Nanobody swaps against an ArsR family regulator

The target is an ArsR family transcriptional regulator from Halobacteriales.

Target sequence: MSPPEGDLATPPLAQVFVYPARVKFLAVLADNPNESFSATELAEHAGTAASTWTSHRDDLLELELVDEIDTEGAYSEYSLAPTAHAQLLRQLSEDLDAVLYELNDPVSDAIGGFAQ

Starting nanobody binder, numbered sequentially along the chain: EVQLVESGGGLVQPGGSLRLSCAASGFTFSDFDMYWVRQAPGKGLEWVATIKKDGDKKYYVDSVKGRFTISRDNAKKSLYLQMNSLRAEDTAVYYCARRPPRDPDSGAGRSLFAYRGQGTLVTVSS

Co-folded model of the target and the binder:
């Protein structure tokens, strides 16, 4: 039985990841899961303006994909959230890195790599 | 000077329990999120658990969820890890950790675990 045609609510992954900038911020954090960054550092590593981070910050915190660390009271730093779904994102990034290496290594799938 | 001193490690059989403690000094303990991290023989550091500074949120790595409980007592400047149903793969040196001070001149991220004590060894063996 096929799903109802008229019930095409936006799937959760599409809702969350529709913004390329979010993917960039989350990629920086997922690649550095034990580190925290200021807003300026995170935007710089992601290759975005700081205002772009500000535009997405609250949503990423509410989704619990990003954790806000406010120590010493002056400004916040951000890290990948320790929630189960944020950690799955980290694991997915690691797995995709391995897949992309396999796709870009034409020798590794050949007749043992070295026909000499 | 920031000091973190872990204690409570030891030898325990599989299925047993241990309670780790961490005494903190040299900083305002209640201002910091606190972490437990561990290092199994021959491996890198692994995050185990987080407790937010107010104690209102706690997080665990999947492999310990349901078995370990992180807690803190801000008045005593102490962090705890109750470890139940211990397994051989929990064998590690366990560290109490906090985030480093801010470094606004750094362009790189800061390790969440830069400030940790000398650790306490937990061995789970039959």
């Amino acid at each position: 039985m096929s799903p109802p045609e008229g019930d095409l609510a936006t799937p959760p992954l599409a809702q969350v990841f529709v913004y390329p900038a979010r993917v960039k911020f989350l990629a920086v954090l997922a690649d550095n899961p034990n580190e925290s960054f200021s807003a300026t550092e995170l935007a710089e590593h992601a290759g975005t303006a700081a205002s772009t981070w500000t535009s997405h910050r609250d949503d990423l915190l509410e989704l619990e994909l990003v954790d806000e660390i406010d120590t010493e009271g002056a400004y916040s730093e951000y890290s990948l959230a320790p929630t189960a779904h944020a950690q799955l994102l980290r694991q997915l990034s690691e797995d995709l890195d391995a897949v992309l290496y396999e796709l870009n290594d034409p020798v590794s799938d050949a007749i043992g790599g070295f026909a000499q | 000077e920031v000091q973190l001193v872990e204690s409570g490690g030891g030898l325990v059989q599989p299925g047993g329990s241990l309670r780790l403690s961490c005494a903190a000094s040299g900083f305002t303990f209640s201002d910091f999120d606190m972490y437990w991290v561990r290092q199994a023989p021959g491996k890198g550091l692994e995050w185990v658990a987080t407790i937010k500074k107010d104690g209102d949120k706690k997080y665990y790595v999947d492999s310990v969820k349901g078995r370990f409980t992180i807690s803190r007592d801000n008045a005593k400047k102490s962090l705890y890890l109750q470890m139940n149903s211990l397994r051989a793969e929990d064998t590690a040196v366990y560290y109490c950790a906090r985030r480093p001070p801010r470094d606004p001149d750094s362009g790189a991220g800061r390790s969440l675990f830069a400030y940790r004590g000398q650790g306490t060894l937990v061995t789970v063996s039959s």

All structures and outcomes here are a model's predictions, and none has been checked by experiment.

1. Q: What does Arg102→His do in the binder's CDR3 loop? A: The design ranks better than the start and becomes the best design so far. Arg102 lies against the target's Tyr75 and hydrogen-bonds to its backbone. His102 gives up that bond but nestles among target residues Thr71, Tyr75 and Glu77, hydrogen-bonding to Glu77. The binder's Ser106 and Gly107 also gain hydrogen bonds to target Glu41. The compact ring probably fits this patch more closely than the long arginine.

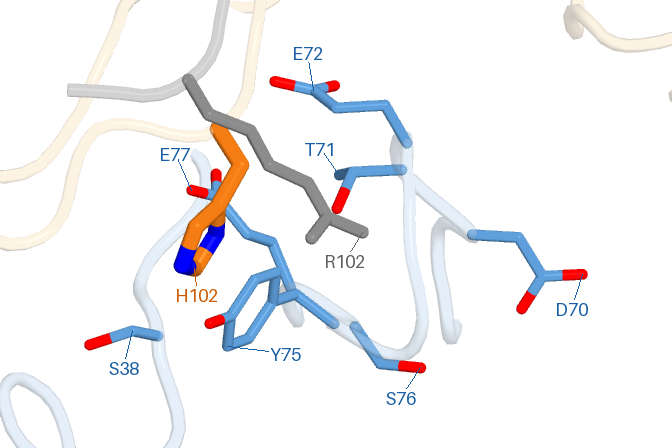
Arg102→His, with the old side chain in gray, the new one in orange and target residues, including Thr71, Tyr75 and Glu77, in blue. Throughout, dashed lines are the polar contacts of just the one model drawn; the discussion ignores those that don't recur across predictions.

2. Q: How does Phe113→Gly fare, later in CDR3? A: It scores far below the best design so far. Phe113 rests its ring on the target's Asn34, whereas glycine has no side chain and keeps no lasting contact. The binder's Arg110 gains packing against target Glu77, which is apparently little compensation for the ring.

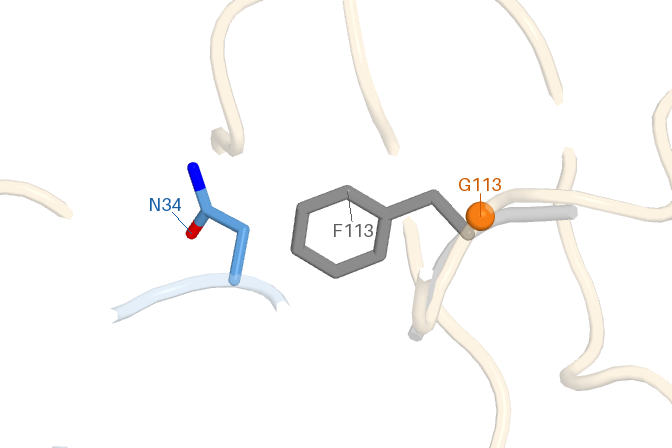
Phe113→Gly, shown with target Asn34.

3. Q: What happens with Asp33→Ile in CDR1? A: The design ranks worse, so Asp33 stays. That aspartate sits near the target's Asp67, placing two negative charges together. Isoleucine removes the pairing and packs against target Ile69, while the binder's Arg99 gains a hydrogen bond to the backbone of target Asn34. These changes look helpful, so the contacts do not explain the result.

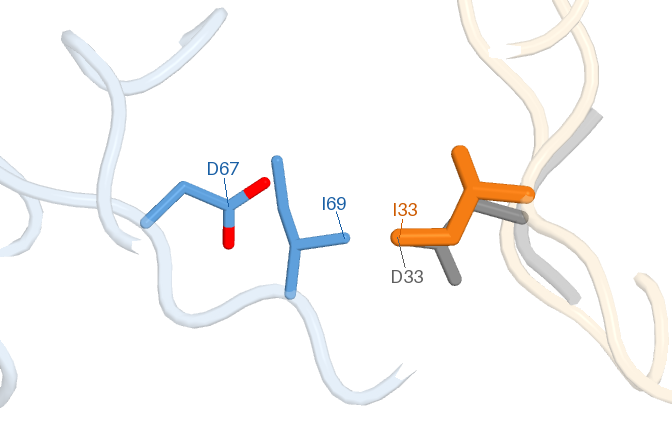
Asp33→Ile, shown with target Asp67 and Ile69.

4. Q: What comes of Arg110→Tyr in CDR3? A: By the model, this design is far less likely to bind. Arg110 makes a backbone-to-backbone hydrogen bond with the target's Ser36 and salt bridges to its Glu41 and Glu77. With tyrosine, the model cannot place the binder reliably. A neutral ring cannot form those bridges, which suggests that positive charge matters here.

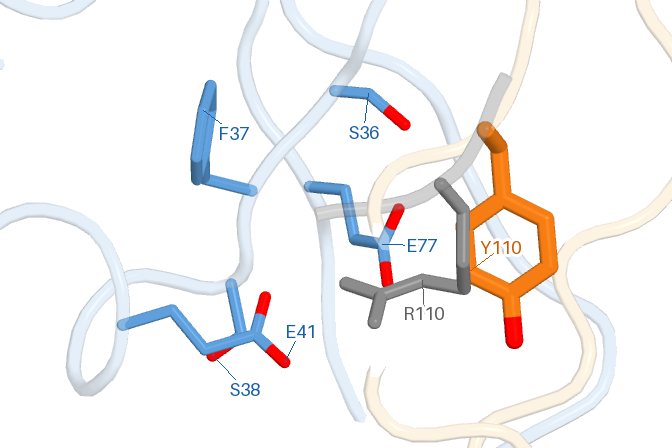
Arg110→Tyr, with target residues including Ser36, Glu41 and Glu77.

5. Q: Where does Pro100→Gly, also in CDR3, leave the design? A: It scores above the best design so far, and Gly100 is carried forward with His102. Neither proline nor glycine holds a contact with the target. Elsewhere, the binder's Lys53 gains packing against target Asp70, while its Arg99, His102 and Ser106 lose contacts with target Ile69, Thr71 and Glu41, respectively. That exchange offers no clear explanation, though replacing rigid proline may let the loop settle with less strain.

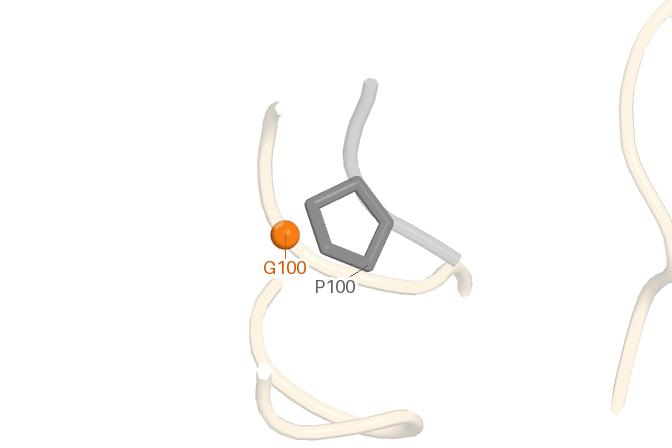
Pro100→Gly, with no target residue near enough to draw.

6. Q: What is the effect of Phe113→Ser? A: The design ranks far worse, and Phe113 is kept. Small, polar serine replaces the ring that lies against the target's Asn34, and no dependable complex emerges. Although serine can form hydrogen bonds, it seems unable to stand in for a broad packing surface.

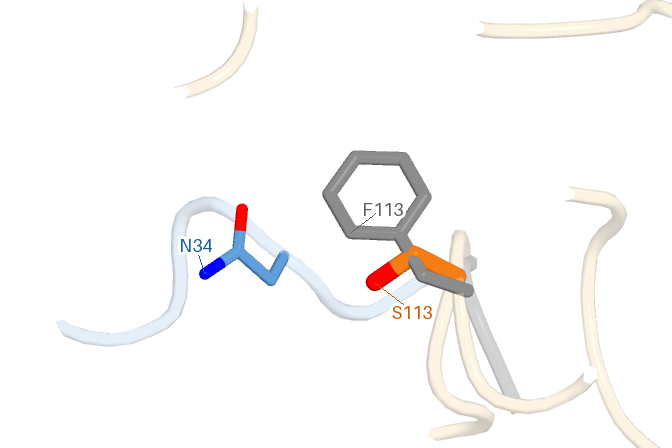
Phe113→Ser, shown with target Asn34.

7. Q: How does Lys53→His in CDR2 compare? A: It ranks about level with the best design so far, which keeps Lys53. The lysine packs against the target's Asp70 and forms a salt bridge with it, while histidine hydrogen-bonds to the same residue. Either kind of polar partner appears to suit this aspartate.

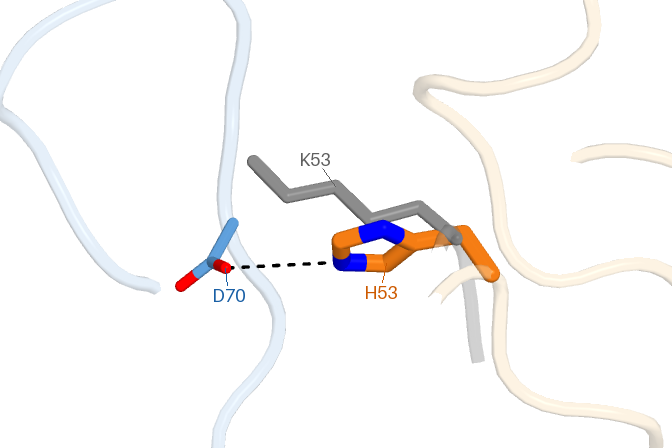
Lys53→His, shown with target Asp70.

8. Q: What does Asp33→Tyr do? A: This design scores below the best design so far. Tyrosine removes the like charge beside the target's Asp67, touches its Ile69 and hydrogen-bonds to the backbone of its Glu68 and Asp70. The binder's Lys53 and His102 gain contacts too. However, its Lys52 loses a hydrogen bond to the target's Glu68 backbone, and its Arg110 loses the salt bridge to target Glu41. Since isoleucine also ranks worse, extra bulk at position 33 may cost more than relieving the repulsion gains.

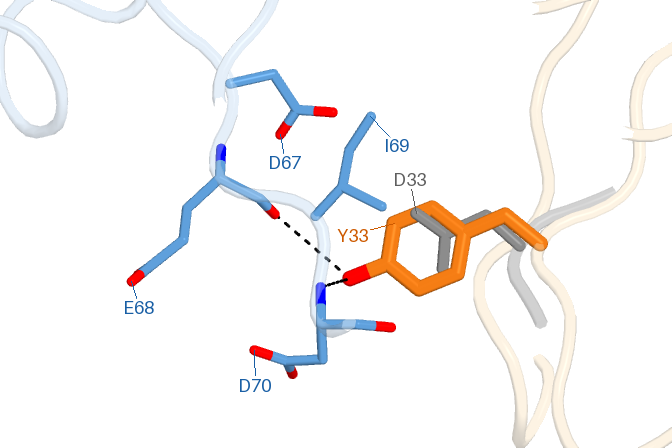
Asp33→Tyr, shown with target Asp67, Glu68, Ile69 and Asp70.

9. Q: What about Phe113→Gln? A: The model rates this design as far less likely to bind. Glutamine is longer than serine and could in principle hydrogen-bond to the target's Asn34, yet the binder's placement becomes uncertain. Taken with glycine and serine, this suggests that the site favors a large, flat, nonpolar face against Asn34.

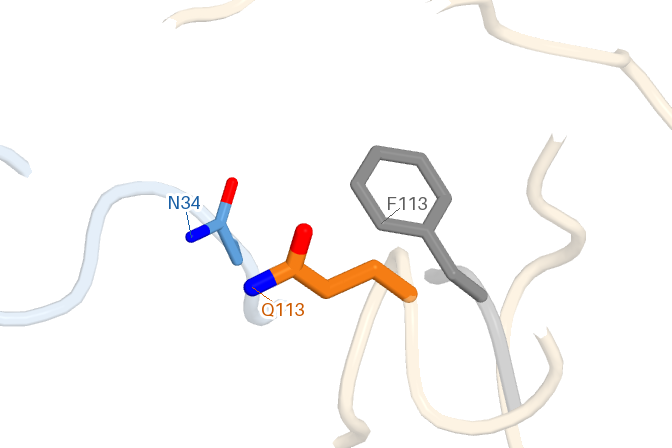
Phe113→Gln, shown with target Asn34.

10. Q: How does Tyr59→Val in CDR2 fare? A: It ranks worse, and Tyr59 stays. Both side chains touch the target's Pro82, but valine probably covers the proline ring less well than an aromatic does. Contacts also shift elsewhere. The binder's Arg110 trades its bridge to target Glu41 for one to Glu72 and a hydrogen bond to Tyr75, while the binder's Lys53 and Arg99 lose packing against target Asp70 and Thr71.

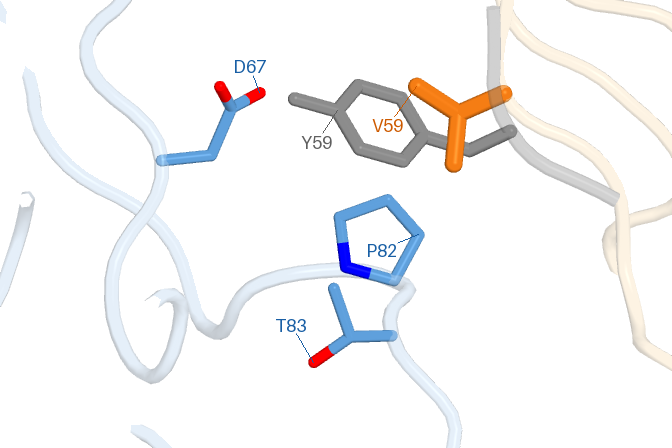
Tyr59→Val, shown with target Asp67, Pro82 and Thr83.

11. Q: What follows from Leu112→Tyr in CDR3? A: The design falls far below the best design so far. Leu112 fits against the target's Asn34 and Glu35, and its backbone hydrogen-bonds to that of Asn34. With tyrosine, the model finds no convincing arrangement of the two proteins. The larger, stiffer side chain may keep the backbones from meeting.

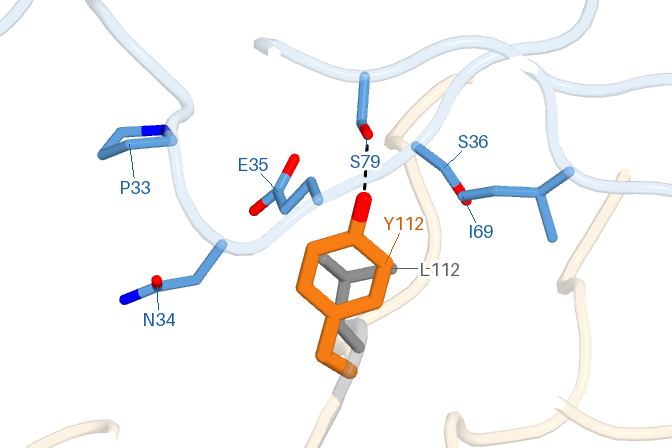
Leu112→Tyr, with target residues including Asn34, Glu35 and Ser36.

12. Q: What happens with Asp31→Val in CDR1? A: It ranks far worse and is dropped. Asp31 only grazes the target's Asp70, yet the valine design cannot be positioned reliably. So slight a contact does not explain so large a fall. One possibility is that the branched, hydrophobic valine alters the loop's shape.

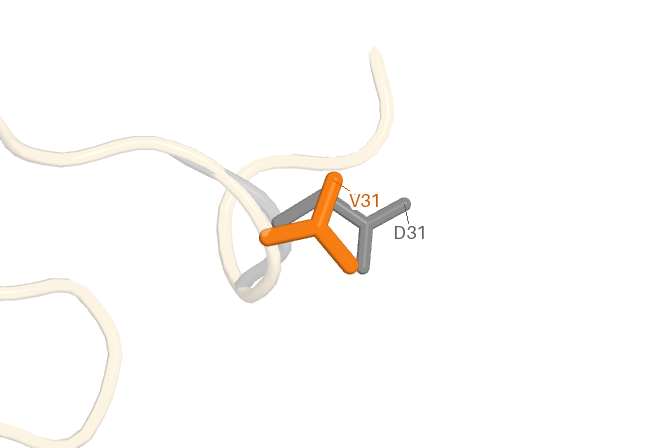
Asp31→Val, with the variant laid onto the earlier design's pose and no target residue near enough to draw.

13. Q: How does Gly109→Ile in CDR3 compare? A: Binding is far less likely, by the model. Gly109 makes only glancing contact with the target's Glu35, Ser36 and Phe37. Isoleucine presses against Glu35, and the binder's His102 gains packing against target Glu77, but the backbone of binder Gly107 loses its hydrogen bond to target His45. The loop may need glycine's small size or flexibility to lie close to this surface.

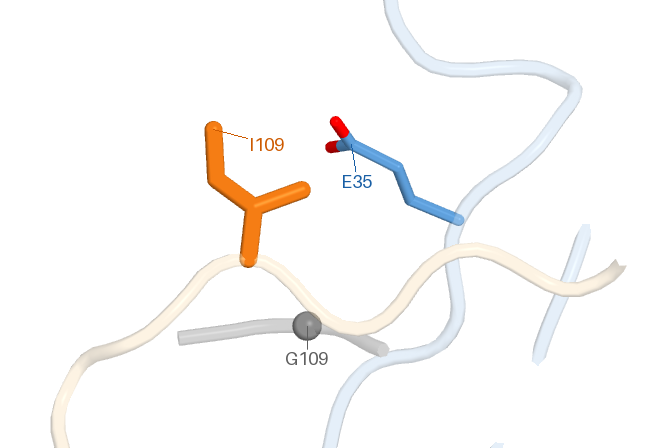
Gly109→Ile beside target Glu35, with the old binder laid onto the new pose.

14. Q: What does Ala108→Gln do, one residue away? A: The ranking is essentially unchanged, so Ala108 stays. Alanine brushes the target's Glu41, and glutamine just as lightly brushes its Glu35 and Phe37. The binder's Arg99 loses packing against target Thr71 at no evident cost. Position 108 seems to have room for a longer side chain.

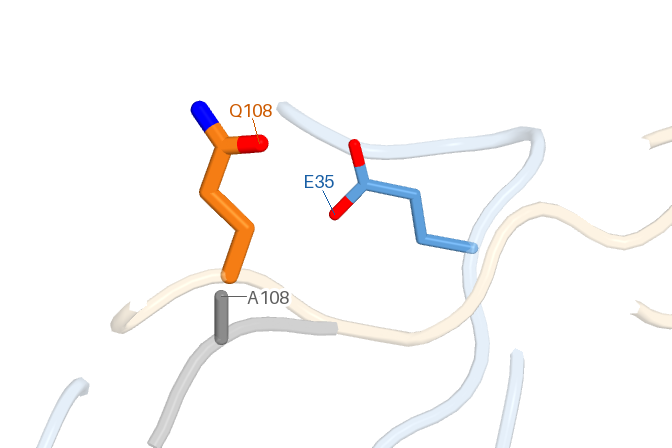
Ala108→Gln, shown with target Glu35.

15. Q: And what about Ala108→His? A: It also scores on a par with the best design so far and is not carried forward. Unlike alanine, histidine packs against the target's Glu35 and hydrogen-bonds to it. Meanwhile, the binder's Arg99 trades target Thr71 for contacts with Ile69 and Glu77, and the binder's Arg110 switches a salt bridge from target Glu41 to Glu72. A new hydrogen bond does not guarantee a higher rank.

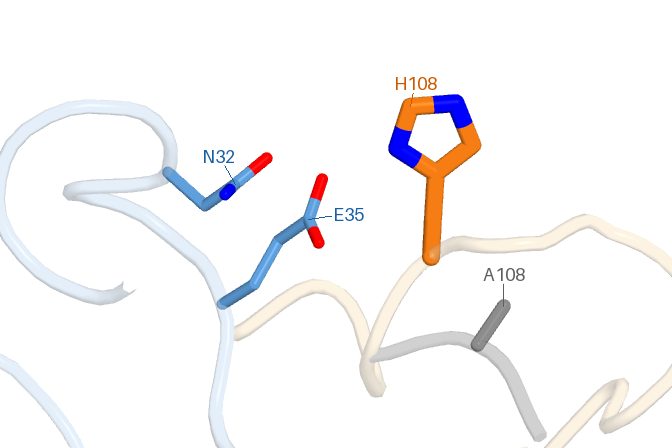
Ala108→His, shown with target Asn32 and Glu35.

16. Q: What is the effect of Arg99→Phe in CDR3? A: The design ranks far worse. Arg99 lies along the target's Thr71 and forms a salt bridge with its Glu72. With phenylalanine, the model settles on no trustworthy complex. An uncharged ring is probably a poor match for this acidic stretch of the target.

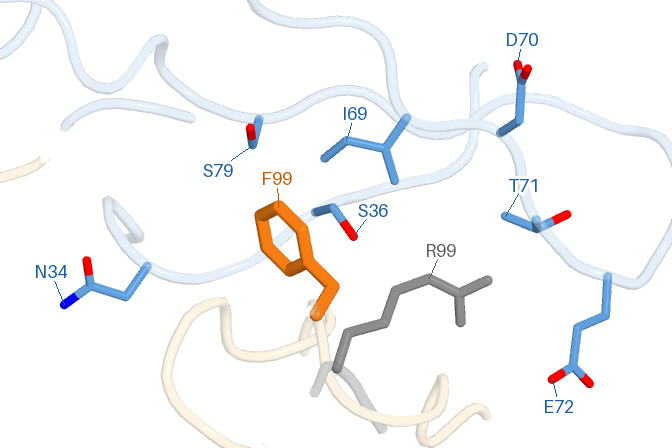
Arg99→Phe, with target residues including Ile69, Thr71 and Glu72.

17. Q: How does Tyr59→Phe fare? A: It roughly ties with the best design so far, which keeps Tyr59. Phenylalanine rests on the target's Pro82 as tyrosine does, although the binder's Arg99 loses packing against target Thr71. Set beside the valine result, this suggests that the aromatic ring matters and the hydroxyl is dispensable.

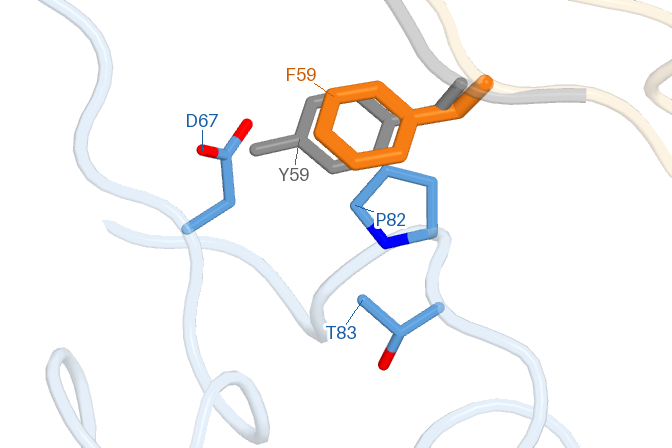
Tyr59→Phe, shown with target Asp67, Pro82 and Thr83.

18. Q: What comes of Arg99→Lys? A: The design scores above the best design so far, and Lys99 is kept. Where arginine engages the target's Thr71 and Glu72, lysine packs against its Ile69 and Glu77 and forms a salt bridge with Glu77. The binder's Lys53 loses packing against target Asp70 but retains their salt bridge. Unlike phenylalanine, lysine preserves the positive charge, and its slimmer tip may fit better beside Glu77.

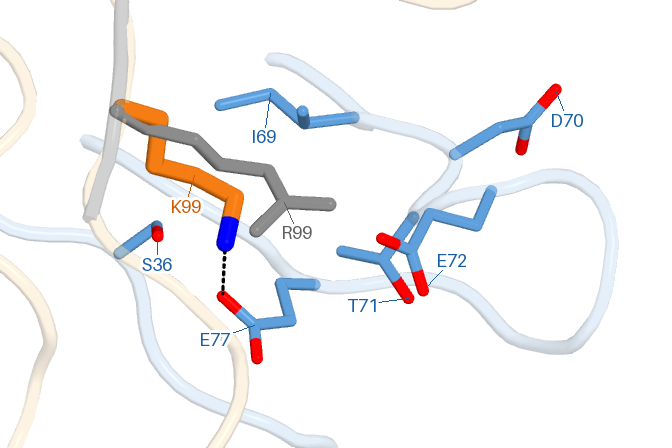
Arg99→Lys, with target residues including Ile69, Thr71, Glu72 and Glu77.

The best design overall combines Arg102→His, Pro100→Gly and Arg99→Lys. It ranks far better than the start, and the model has moderate confidence in its interface.

Final sequence: EVQLVESGGGLVQPGGSLRLSCAASGFTFSDFDMYWVRQAPGKGLEWVATIKKDGDKKYYVDSVKGRFTISRDNAKKSLYLQMNSLRAEDTAVYYCARKGPHDPDSGAGRSLFAYRGQGTLVTVSS

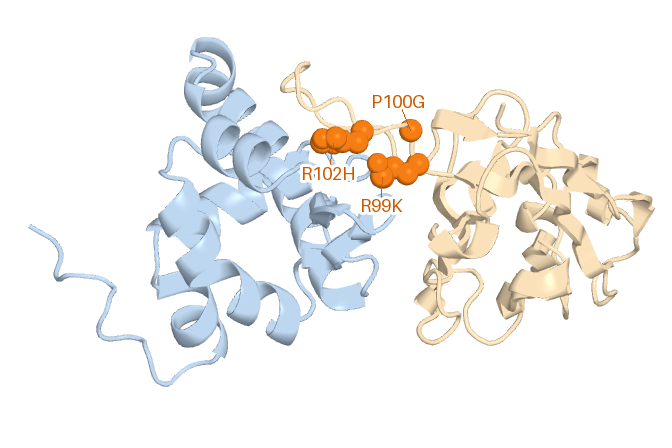
The whole final complex, with the target in pale blue, the binder in pale orange and the side chains that differ from the start as orange spheres.

For this target, the predictions favor a binder that meets its acidic residues with positive charges and hydrogen-bond donors. In CDR3, that means lysine at 99 for target Glu77, histidine at 102 for target Tyr75 and Glu77, and arginine at 110 for target Glu41 and Glu77. In CDR2, either lysine or histidine at 53 suits target Asp70. The binder's Lys52 also bridges to target Asp67, though no swap tests it.

The predictions also favor well-fitted packing, with the binder's Leu112 and Phe113 against target Asn34. An aromatic ring at binder position 59 suits target Pro82, which the framework's Trp47 also touches. Glycine is preferred at binder positions 100 and 109, while 108 tolerates alanine, glutamine or histidine.

By the model, the binder swaps to avoid are neutral aromatics at 99 or 110, small or polar residues at 113, valine at 59, and added bulk at 109 or 112. The binder's Asp31 and Asp33 are also best kept: both outrank every replacement tried, even though they face an acidic surface.